# Tuning a minibinder against SdhE

The target is the FAD assembly factor SdhE from Alphaproteobacteria.

Target sequence: MDQETRKKLHYRAWHRGTREADMMVGGFFDTYSSNWDADQITWFERLLMEQDVDIMGWAMGTINVPSSFEGDMMNLFKRLDFIKLVDELQNISKD

Starting binder: MSARKKLEKILKLINKAIKKATPETPKEVLNFLKEVGGEAEKLLKKGKSEEQIKQYLKFLKFRMKEREKMIEEGFKFLGDELKEFARAVN

Co-folded model of the target and the binder:
Amino acid sequence: MDQETRKKLHYRAWHRGTREADMMVGGFFDTYSSNWDADQITWFERLLMEQDVDIMGWAMGTINVPSSFEGDMMNLFKRLDFIKLVDELQNISKD
Amino acid sequence: MSARKKLEKILKLINKAIKKATPETPKEVLNFLKEVGGEAEKLLKKGKSEEQIKQYLKFLKFRMKEREKMIEEGFKFLGDELKEFARAVN
């Protein structure tokens, strides 16, 4: 992924309008995007066009995933392993 | 306690808290509880794995922190059940 595309997607991923959506979409991008091919980039660009309530419902498994988003990328997104835990963030400076 | 049992407990507390709602209850906190309750019901019915429910609970904990002021404002309207819900998520 070229640097200009990375900057645009990073900005869009982290400016969803709620902290929850930012952490889910932005966190996914930051964690997994380094080696994305053109198809994976296109999949993510399509995801960014969707409503945050739908995106988060798909990831949490509370809303059925549309067939147009099904596949390895959605399965990876649904793992939710890219969201920093509140306990981990709050405990970093604890002595 | 298993992640499934923790989610079942959380759902039970949500349902009890919602039953205490009145016209004076702030709609924002009531809507959040209904949202989480619906999510919990779906995850339990779909037979999601312990790991999937554990990841959901971690994300729910993050959501509770981001909405901390709204939740605290709800305490005087929804009482002990909302406080127990908040404690159970943490």

Every structure and every rise or fall in binding described here is a computed prediction, and none has been checked by experiment.

## Round 1: R67H

What does R67H, in the binder's third helix, do to the starting design? By the score it is about a tie, so the starting design remains the current lead. Arg67 forms a salt bridge with the target's Glu20, which a shorter, mostly uncharged histidine would struggle to keep. The variant cannot be placed reliably on the target, however, so the tie is weak evidence that the bridge is dispensable.

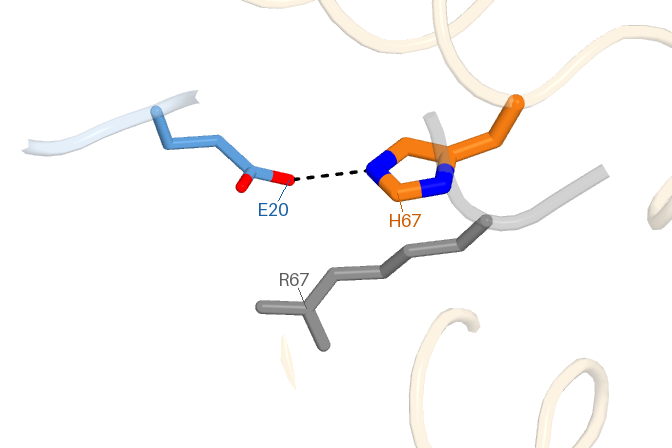
R67H beside the target's Glu20, with the old side chain in gray, the new one in orange and the target in blue. Each close-up shows one of several predicted models, with close polar atoms joined by dashes; the text goes by what most predictions agree on, which may be fewer bonds.

## Round 2: F62N and R63M

How do F62N and R63M fare in the same helix? They bring a predicted loss and are dropped. Phe62 rests against the target's Arg19, Glu20, Met23 and Val86, while the binder's Arg63 lies against Glu20. The variant's placement is uncertain, but giving up a broad ring and a positive charge beside an acid could each be costly.

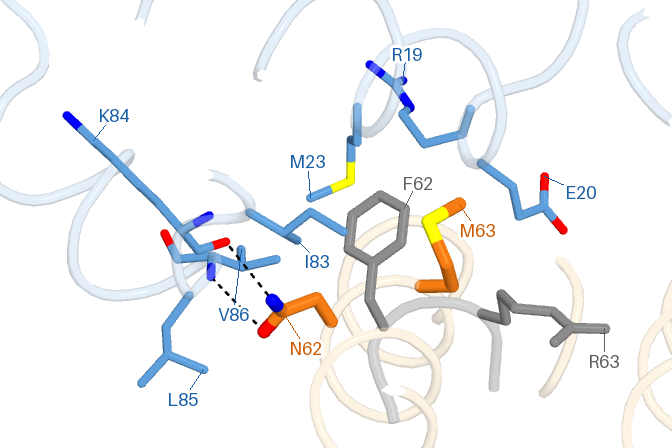
F62N and R63M, with target residues including Arg19, Glu20, Met23 and Val86.

## Round 3: K48Q and F75K

What about K48Q in a binder loop, with F75K in helix 3? The predicted gain is large, and this becomes the current lead. Lys48 sits near the target's Lys78, positive beside positive, whereas neutral Gln48 just grazes the target's Gly61. Relief of repulsion is a plausible reason. Binder position 75 has no lasting target contact before or after, but its contribution cannot be separated out.

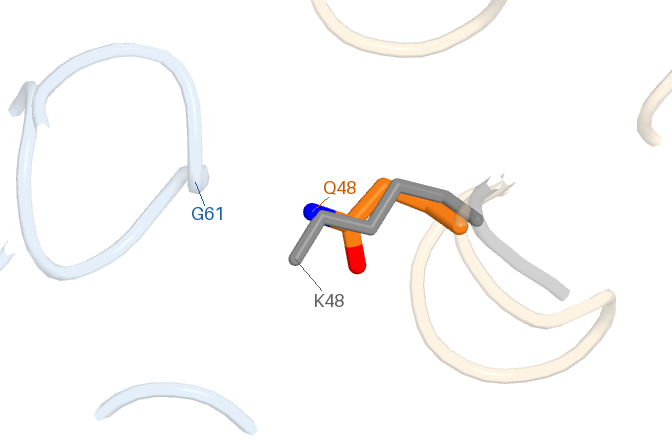
K48Q beside the target's Gly61.

## Round 4: R63K and K65I

Where do R63K and K65I, both in helix 3, leave the design? It is inferior by the score, and neither is kept. Lys63 lies against the target's Glu20 as the arginine does, and Ile65 settles against the target's Gln90, which Lys65 only brushes. These contacts do not explain the loss.

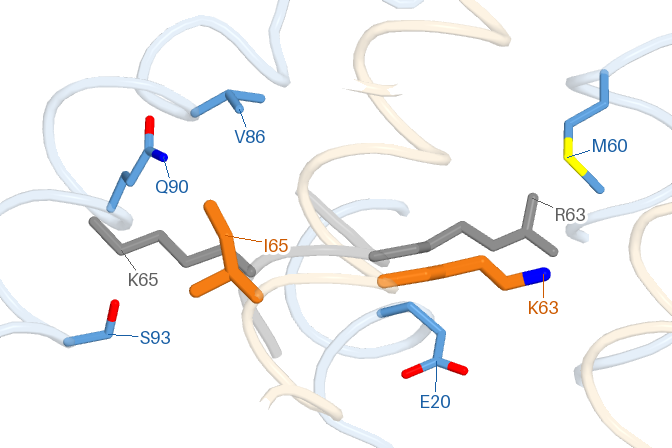
R63K and K65I, with target residues including Glu20 and Gln90.

## Round 5: Q55N

What happens when Q55N shortens a helix 3 side chain by one carbon? The variant is expected to be a stronger binder and takes over as the current lead. Asn55 keeps the glutamine's contacts with the target's Arg79 and Leu80 and adds a hydrogen bond to the backbone of Arg79. The shorter arm seems to hold its amide at a better distance.

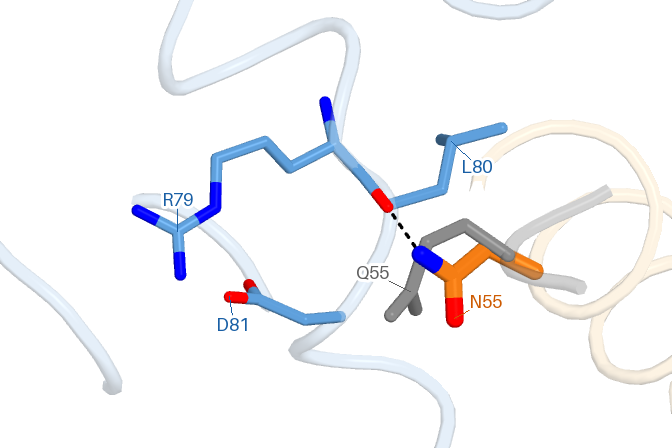
Q55N near the target's Arg79, Leu80 and Asp81.

## Round 6: R63H and K65N

How does helix 3 respond to R63H and K65N? A large predicted loss follows, and the current lead stands. Arg63 contacts the target's Glu20, while the binder's Lys65 has no steady partner. Losing a long, positive side chain beside that acid is the likelier cause, though the mutations come together and yield no trustworthy model of the complex.

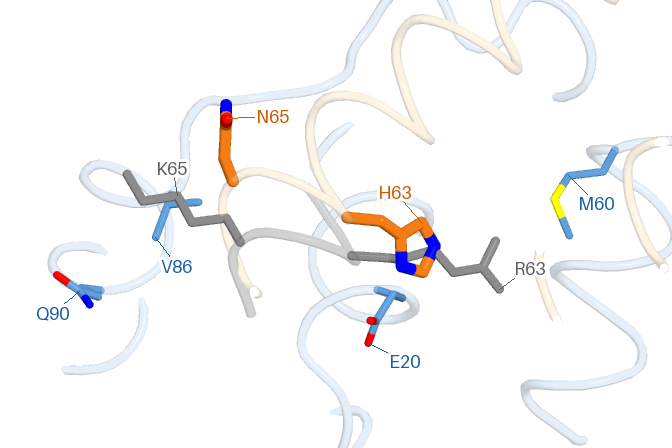
R63H and K65N, with the target's Glu20, Met60, Val86 and Gln90.

## Round 7: N55G and R67H

What if N55G accompanies R67H in helix 3? The pair is far inferior by the score and is discarded. How this variant would sit is unclear, but glycine has no side chain to replace Asn55's hydrogen bond and packing at the target's Arg79 and Leu80, and it tends to destabilize helices. R67H alone ties in an earlier design, so suspicion falls mainly on N55G.

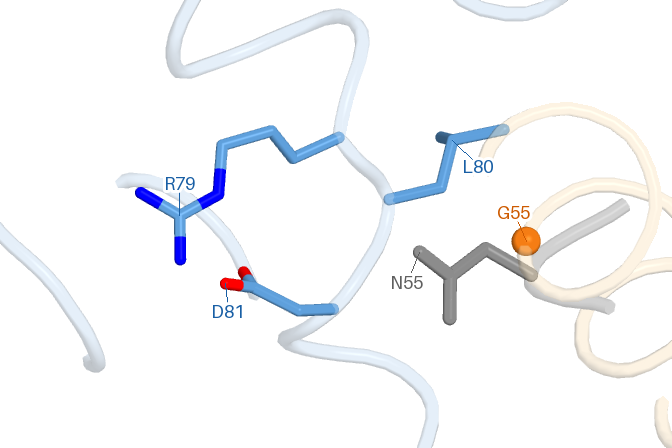
N55G laid onto the earlier design's pose, near the target's Arg79, Leu80 and Asp81.

## Round 8: F59Y and R63G

What comes of F59Y and R63G, one turn apart in helix 3? This is expected to be a much weaker binder and is set aside. Phe59 nestles among the target's Met24, Met60 and Ile83 and also touches Glu20. Tyrosine would bring a hydroxyl into that mostly oily site, while glycine removes Arg63's side chain from beside the target's Glu20. Either could hurt, and no dependable structure emerges to clarify matters.

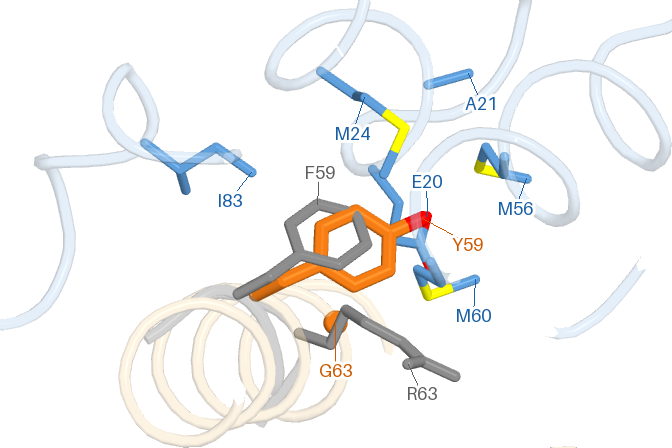
F59Y and R63G, with target residues including Glu20, Met24, Met60 and Ile83.

## Round 9: E39I and K58Y

Which way do E39I in helix 2 and K58Y in helix 3 move the design? They give a predicted loss and are not retained. Ile39 touches the target's Met60 and Thr62, just as the glutamate does. Lys58 only skims the target's Ile83, whereas Tyr58 lies against its Ile83, Lys84 and Asp87 and hydrogen-bonds to Asp87. Added contacts evidently do not guarantee a gain, and here they leave the result unexplained.

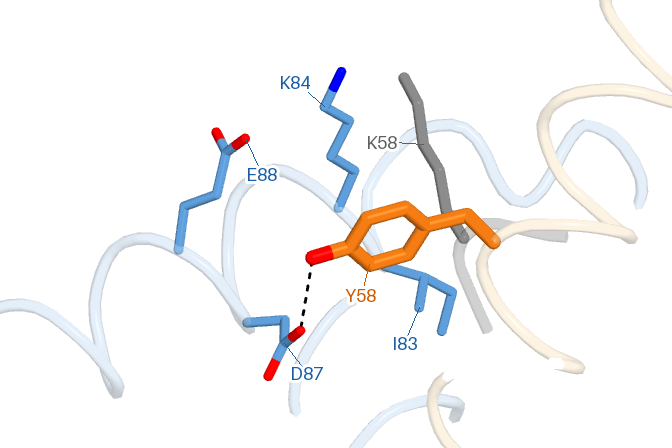
K58Y near the target's Ile83, Lys84, Asp87 and Glu88.

## Round 10: F59T and E66M

What is the effect of F59T with E66M, both in helix 3? The predicted loss is large, so the current lead is unchanged. Threonine is probably too small to fill Phe59's hydrophobic site, and methionine cannot reproduce Glu66's salt bridge with the target's Arg19. Both readings rest on the old contacts, since the variant finds no convincing position on the target.

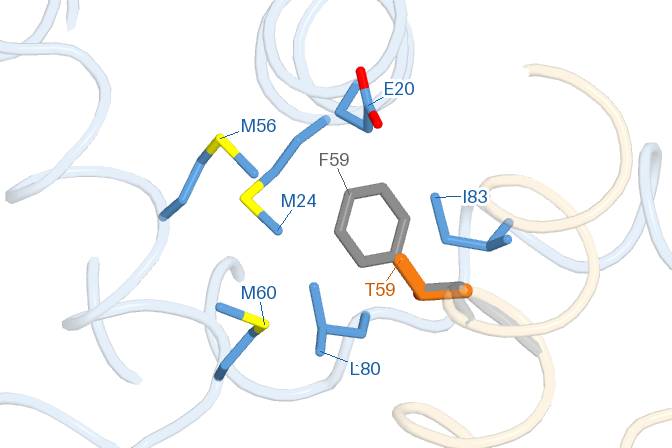
F59T laid onto the earlier design's pose, among target residues including Met24, Met56, Met60 and Ile83.

## Round 11: Q52L and E66Y

How does the design do with Q52L and E66Y, again in helix 3? It is expected to bind more weakly, and both are dropped. Gln52 makes only glancing contact with the target's Lys78, while Leu52 leans on the target's Gly61. Tyr66 lies against the target's Arg19 and Glu20 but lacks the charge for Glu66's salt bridge to Arg19. The new packing may not repay that loss.

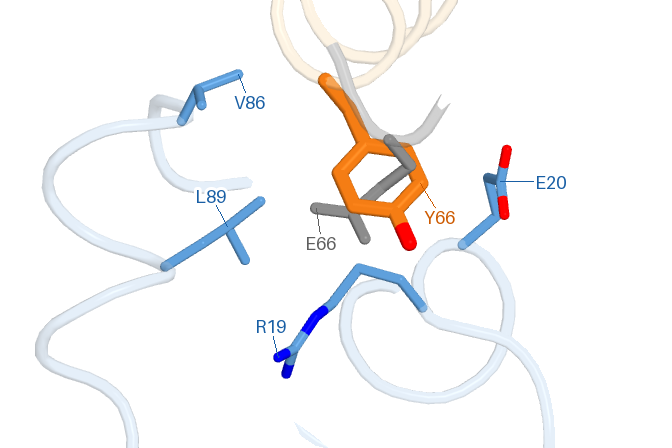
E66Y near the target's Arg19, Glu20, Val86 and Leu89.

## Round 12: K42T and N55I

What follows from K42T in helix 2 and N55I in helix 3? The score rates the pair inferior, and it is not kept. Thr42 preserves the lysine's contact with the target's Thr62. Ile55 still touches the target's Arg79 and Leu80, but its side chain cannot hydrogen-bond to their backbone. Elsewhere, the binder's Glu39 leaves the target's Met60, and Glu66 loses its bridge to the target's Arg19. Any of these losses could contribute.

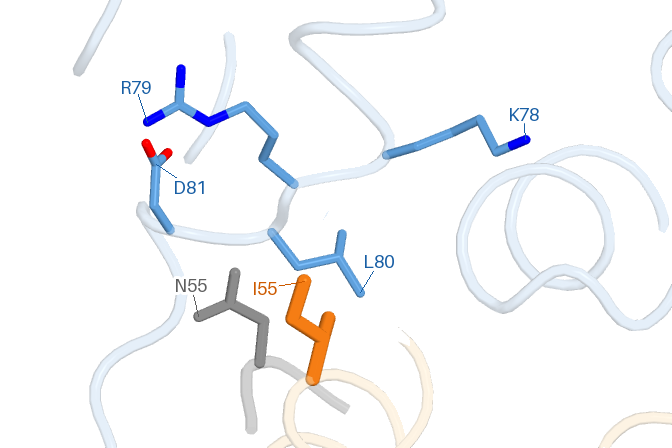
N55I beside the target's Lys78, Arg79, Leu80 and Asp81.

## Round 13: F59T

What does F59T do alone? It produces a large predicted loss and is rejected. Where Phe59 reaches from helix 3 to the target's Glu20, Met24, Met60 and Ile83, threonine reaches only Met24. The binder's Glu39 also loses touch with Met60. This mutation is damaging without round 10's E66M, probably because it leaves a hydrophobic hollow unfilled.

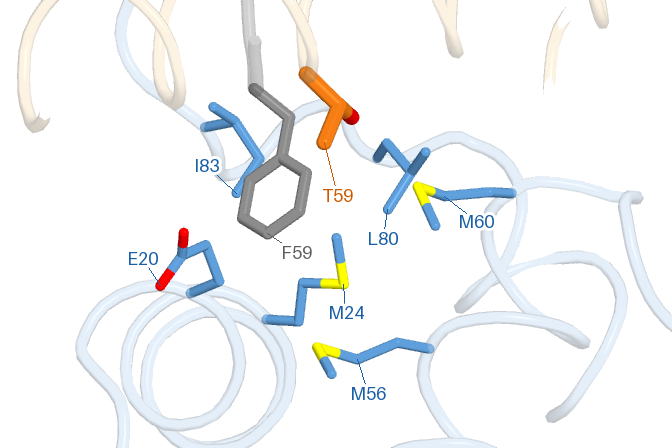
F59T among target residues including Glu20, Met24, Met60 and Ile83.

## Round 14: K65V and E68K

And K65V with E68K, further along helix 3? The result is a predicted gain, making this the current lead. Neither position holds a steady target contact before or after, and the binder's Phe62 even loses its contact with the target's Arg19. The contacts offer no explanation, and neither mutation can claim the credit alone.

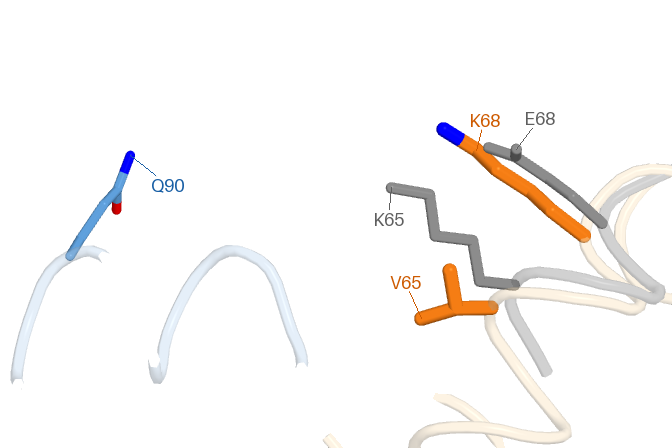
K65V and E68K, with the target's Gln90.

## Round 15: L43S and N55Y

How do L43S in helix 2 and N55Y in helix 3 compare with the current lead? They are far inferior by the score and go no further. Leu43 covers the target's Gly61 and Thr62, and Asn55 now hydrogen-bonds to the target backbone at both Lys78 and Arg79. Serine may be too small for the first job and tyrosine too bulky for the second, although the variant's arrangement is uncertain.

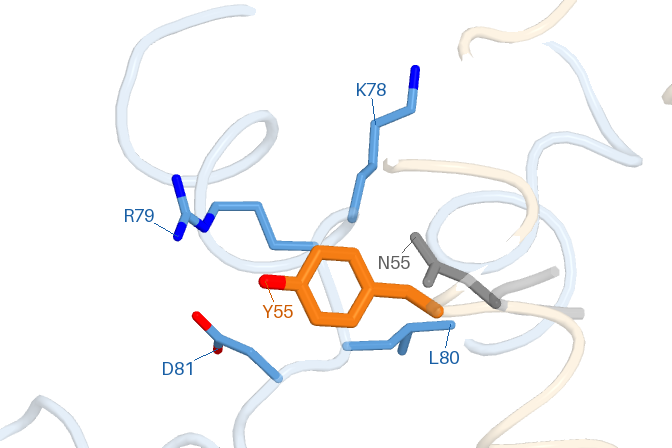
N55Y beside the target's Lys78, Arg79, Leu80 and Asp81.

## Round 16: E39R and F62V

What should we expect of E39R in helix 2 with F62V in helix 3? The prediction is a much weaker binder, so the current lead stays. Glu39 touches the target's Met60 and Thr62, while the binder's Phe62 spans the target's Glu20, Met23 and Ile83. No reliable complex is obtained. Removing the ring is a suspect, as in round 2, but the charge reversal could also matter.

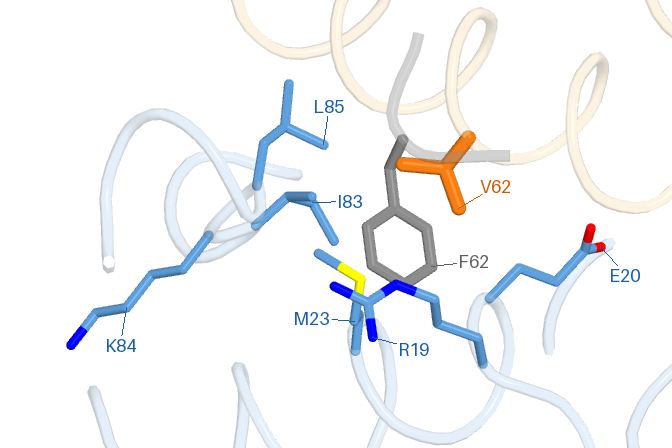
F62V among target residues including Glu20, Met23 and Ile83.

## Round 17: K42T and N55S

What happens when K42T in helix 2 is paired with N55S in helix 3? The variant is superior by the score and becomes the current lead. Thr42 stays against the target's Thr62, and Ser55 keeps the asparagine's packing and its hydrogen bonds to the target backbone at Lys78 and Arg79. The binder's Gln52 gains contact with the target's Met60 and Gly61, plus a hydrogen bond to Lys78. Perhaps the smaller serine lets the helix settle closer. The contrast with round 12 points toward position 55, though the two parent designs differ.

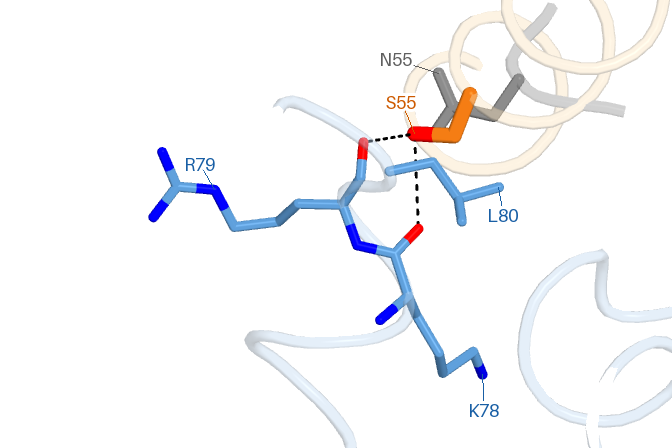
N55S beside the target's Lys78, Arg79 and Leu80.

## Round 18: T42N and L43S

What do T42N and L43S, neighbors in helix 2, do together? They cause a large predicted loss and are discarded. Asn42 scarcely reaches the target's Thr62, on which the threonine rests, and Ser43 gives up the leucine's hold on the target's Gly61 and Thr62. The binder's Glu39 and Gln52 both lose packing against the target's Met60, and Gln52 against Gly61 too. New contacts to Gly61 from the binder's Lys46 and Gln48 apparently cannot compensate.

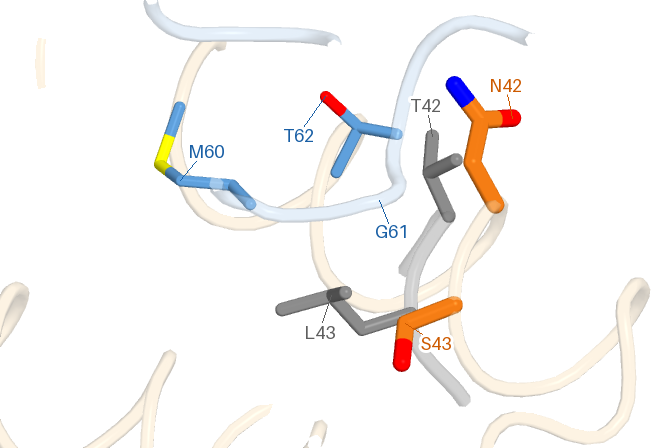
T42N and L43S near the target's Met60, Gly61 and Thr62.

## The best design

The best design comes from round 17 and is expected to be a far stronger binder than the start, with a confidently modelled interface. Relative to the starting sequence, it carries K42T, K48Q, Q55S, K65V, E68K and F75K.

Final binder: MSARKKLEKILKLINKAIKKATPETPKEVLNFLKEVGGEAETLLKKGQSEEQIKSYLKFLKFRMVERKKMIEEGKKFLGDELKEFARAVN

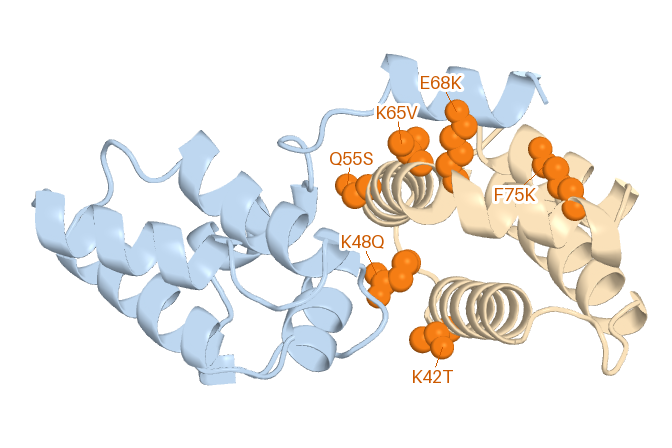
The final complex, with the target in pale blue, the binder in pale orange and side chains that differ from the start as orange spheres.

## What SdhE wants from a binder

The predictions favor large hydrophobic rings in the middle of helix 3. The binder's Phe59 sits among the target's Met24, Met56, Met60 and Ile83, and shrinking it to threonine is enough for a large predicted loss. Phe62 covers the target's Met23, Ile83 and Leu85, and also appears worth keeping, though it is only ever changed alongside another position.

Beside these rings, the predictions favor complementary charges: the binder's Glu66 facing the target's Arg19, and Arg63 facing the target's Glu20. That evidence also comes from paired mutations, and the need for the binder's Arg67 remains unsettled.

Binder position 55 does best with a short polar side chain, serine or asparagine, that can hydrogen-bond to the target backbone around Arg79. Variants with glycine, isoleucine or tyrosine there all score worse. On helix 2, the favored arrangement keeps Thr42 and Leu43 against the target's Gly61 and Thr62 loop, with the binder's Gln52 reaching over from helix 3 and a neutral glutamine at binder position 48.

The predictions thus argue against shrinking the hydrophobic anchors, removing the charges at binder positions 63 and 66 and, more tentatively, placing a positive charge near the target's Lys78.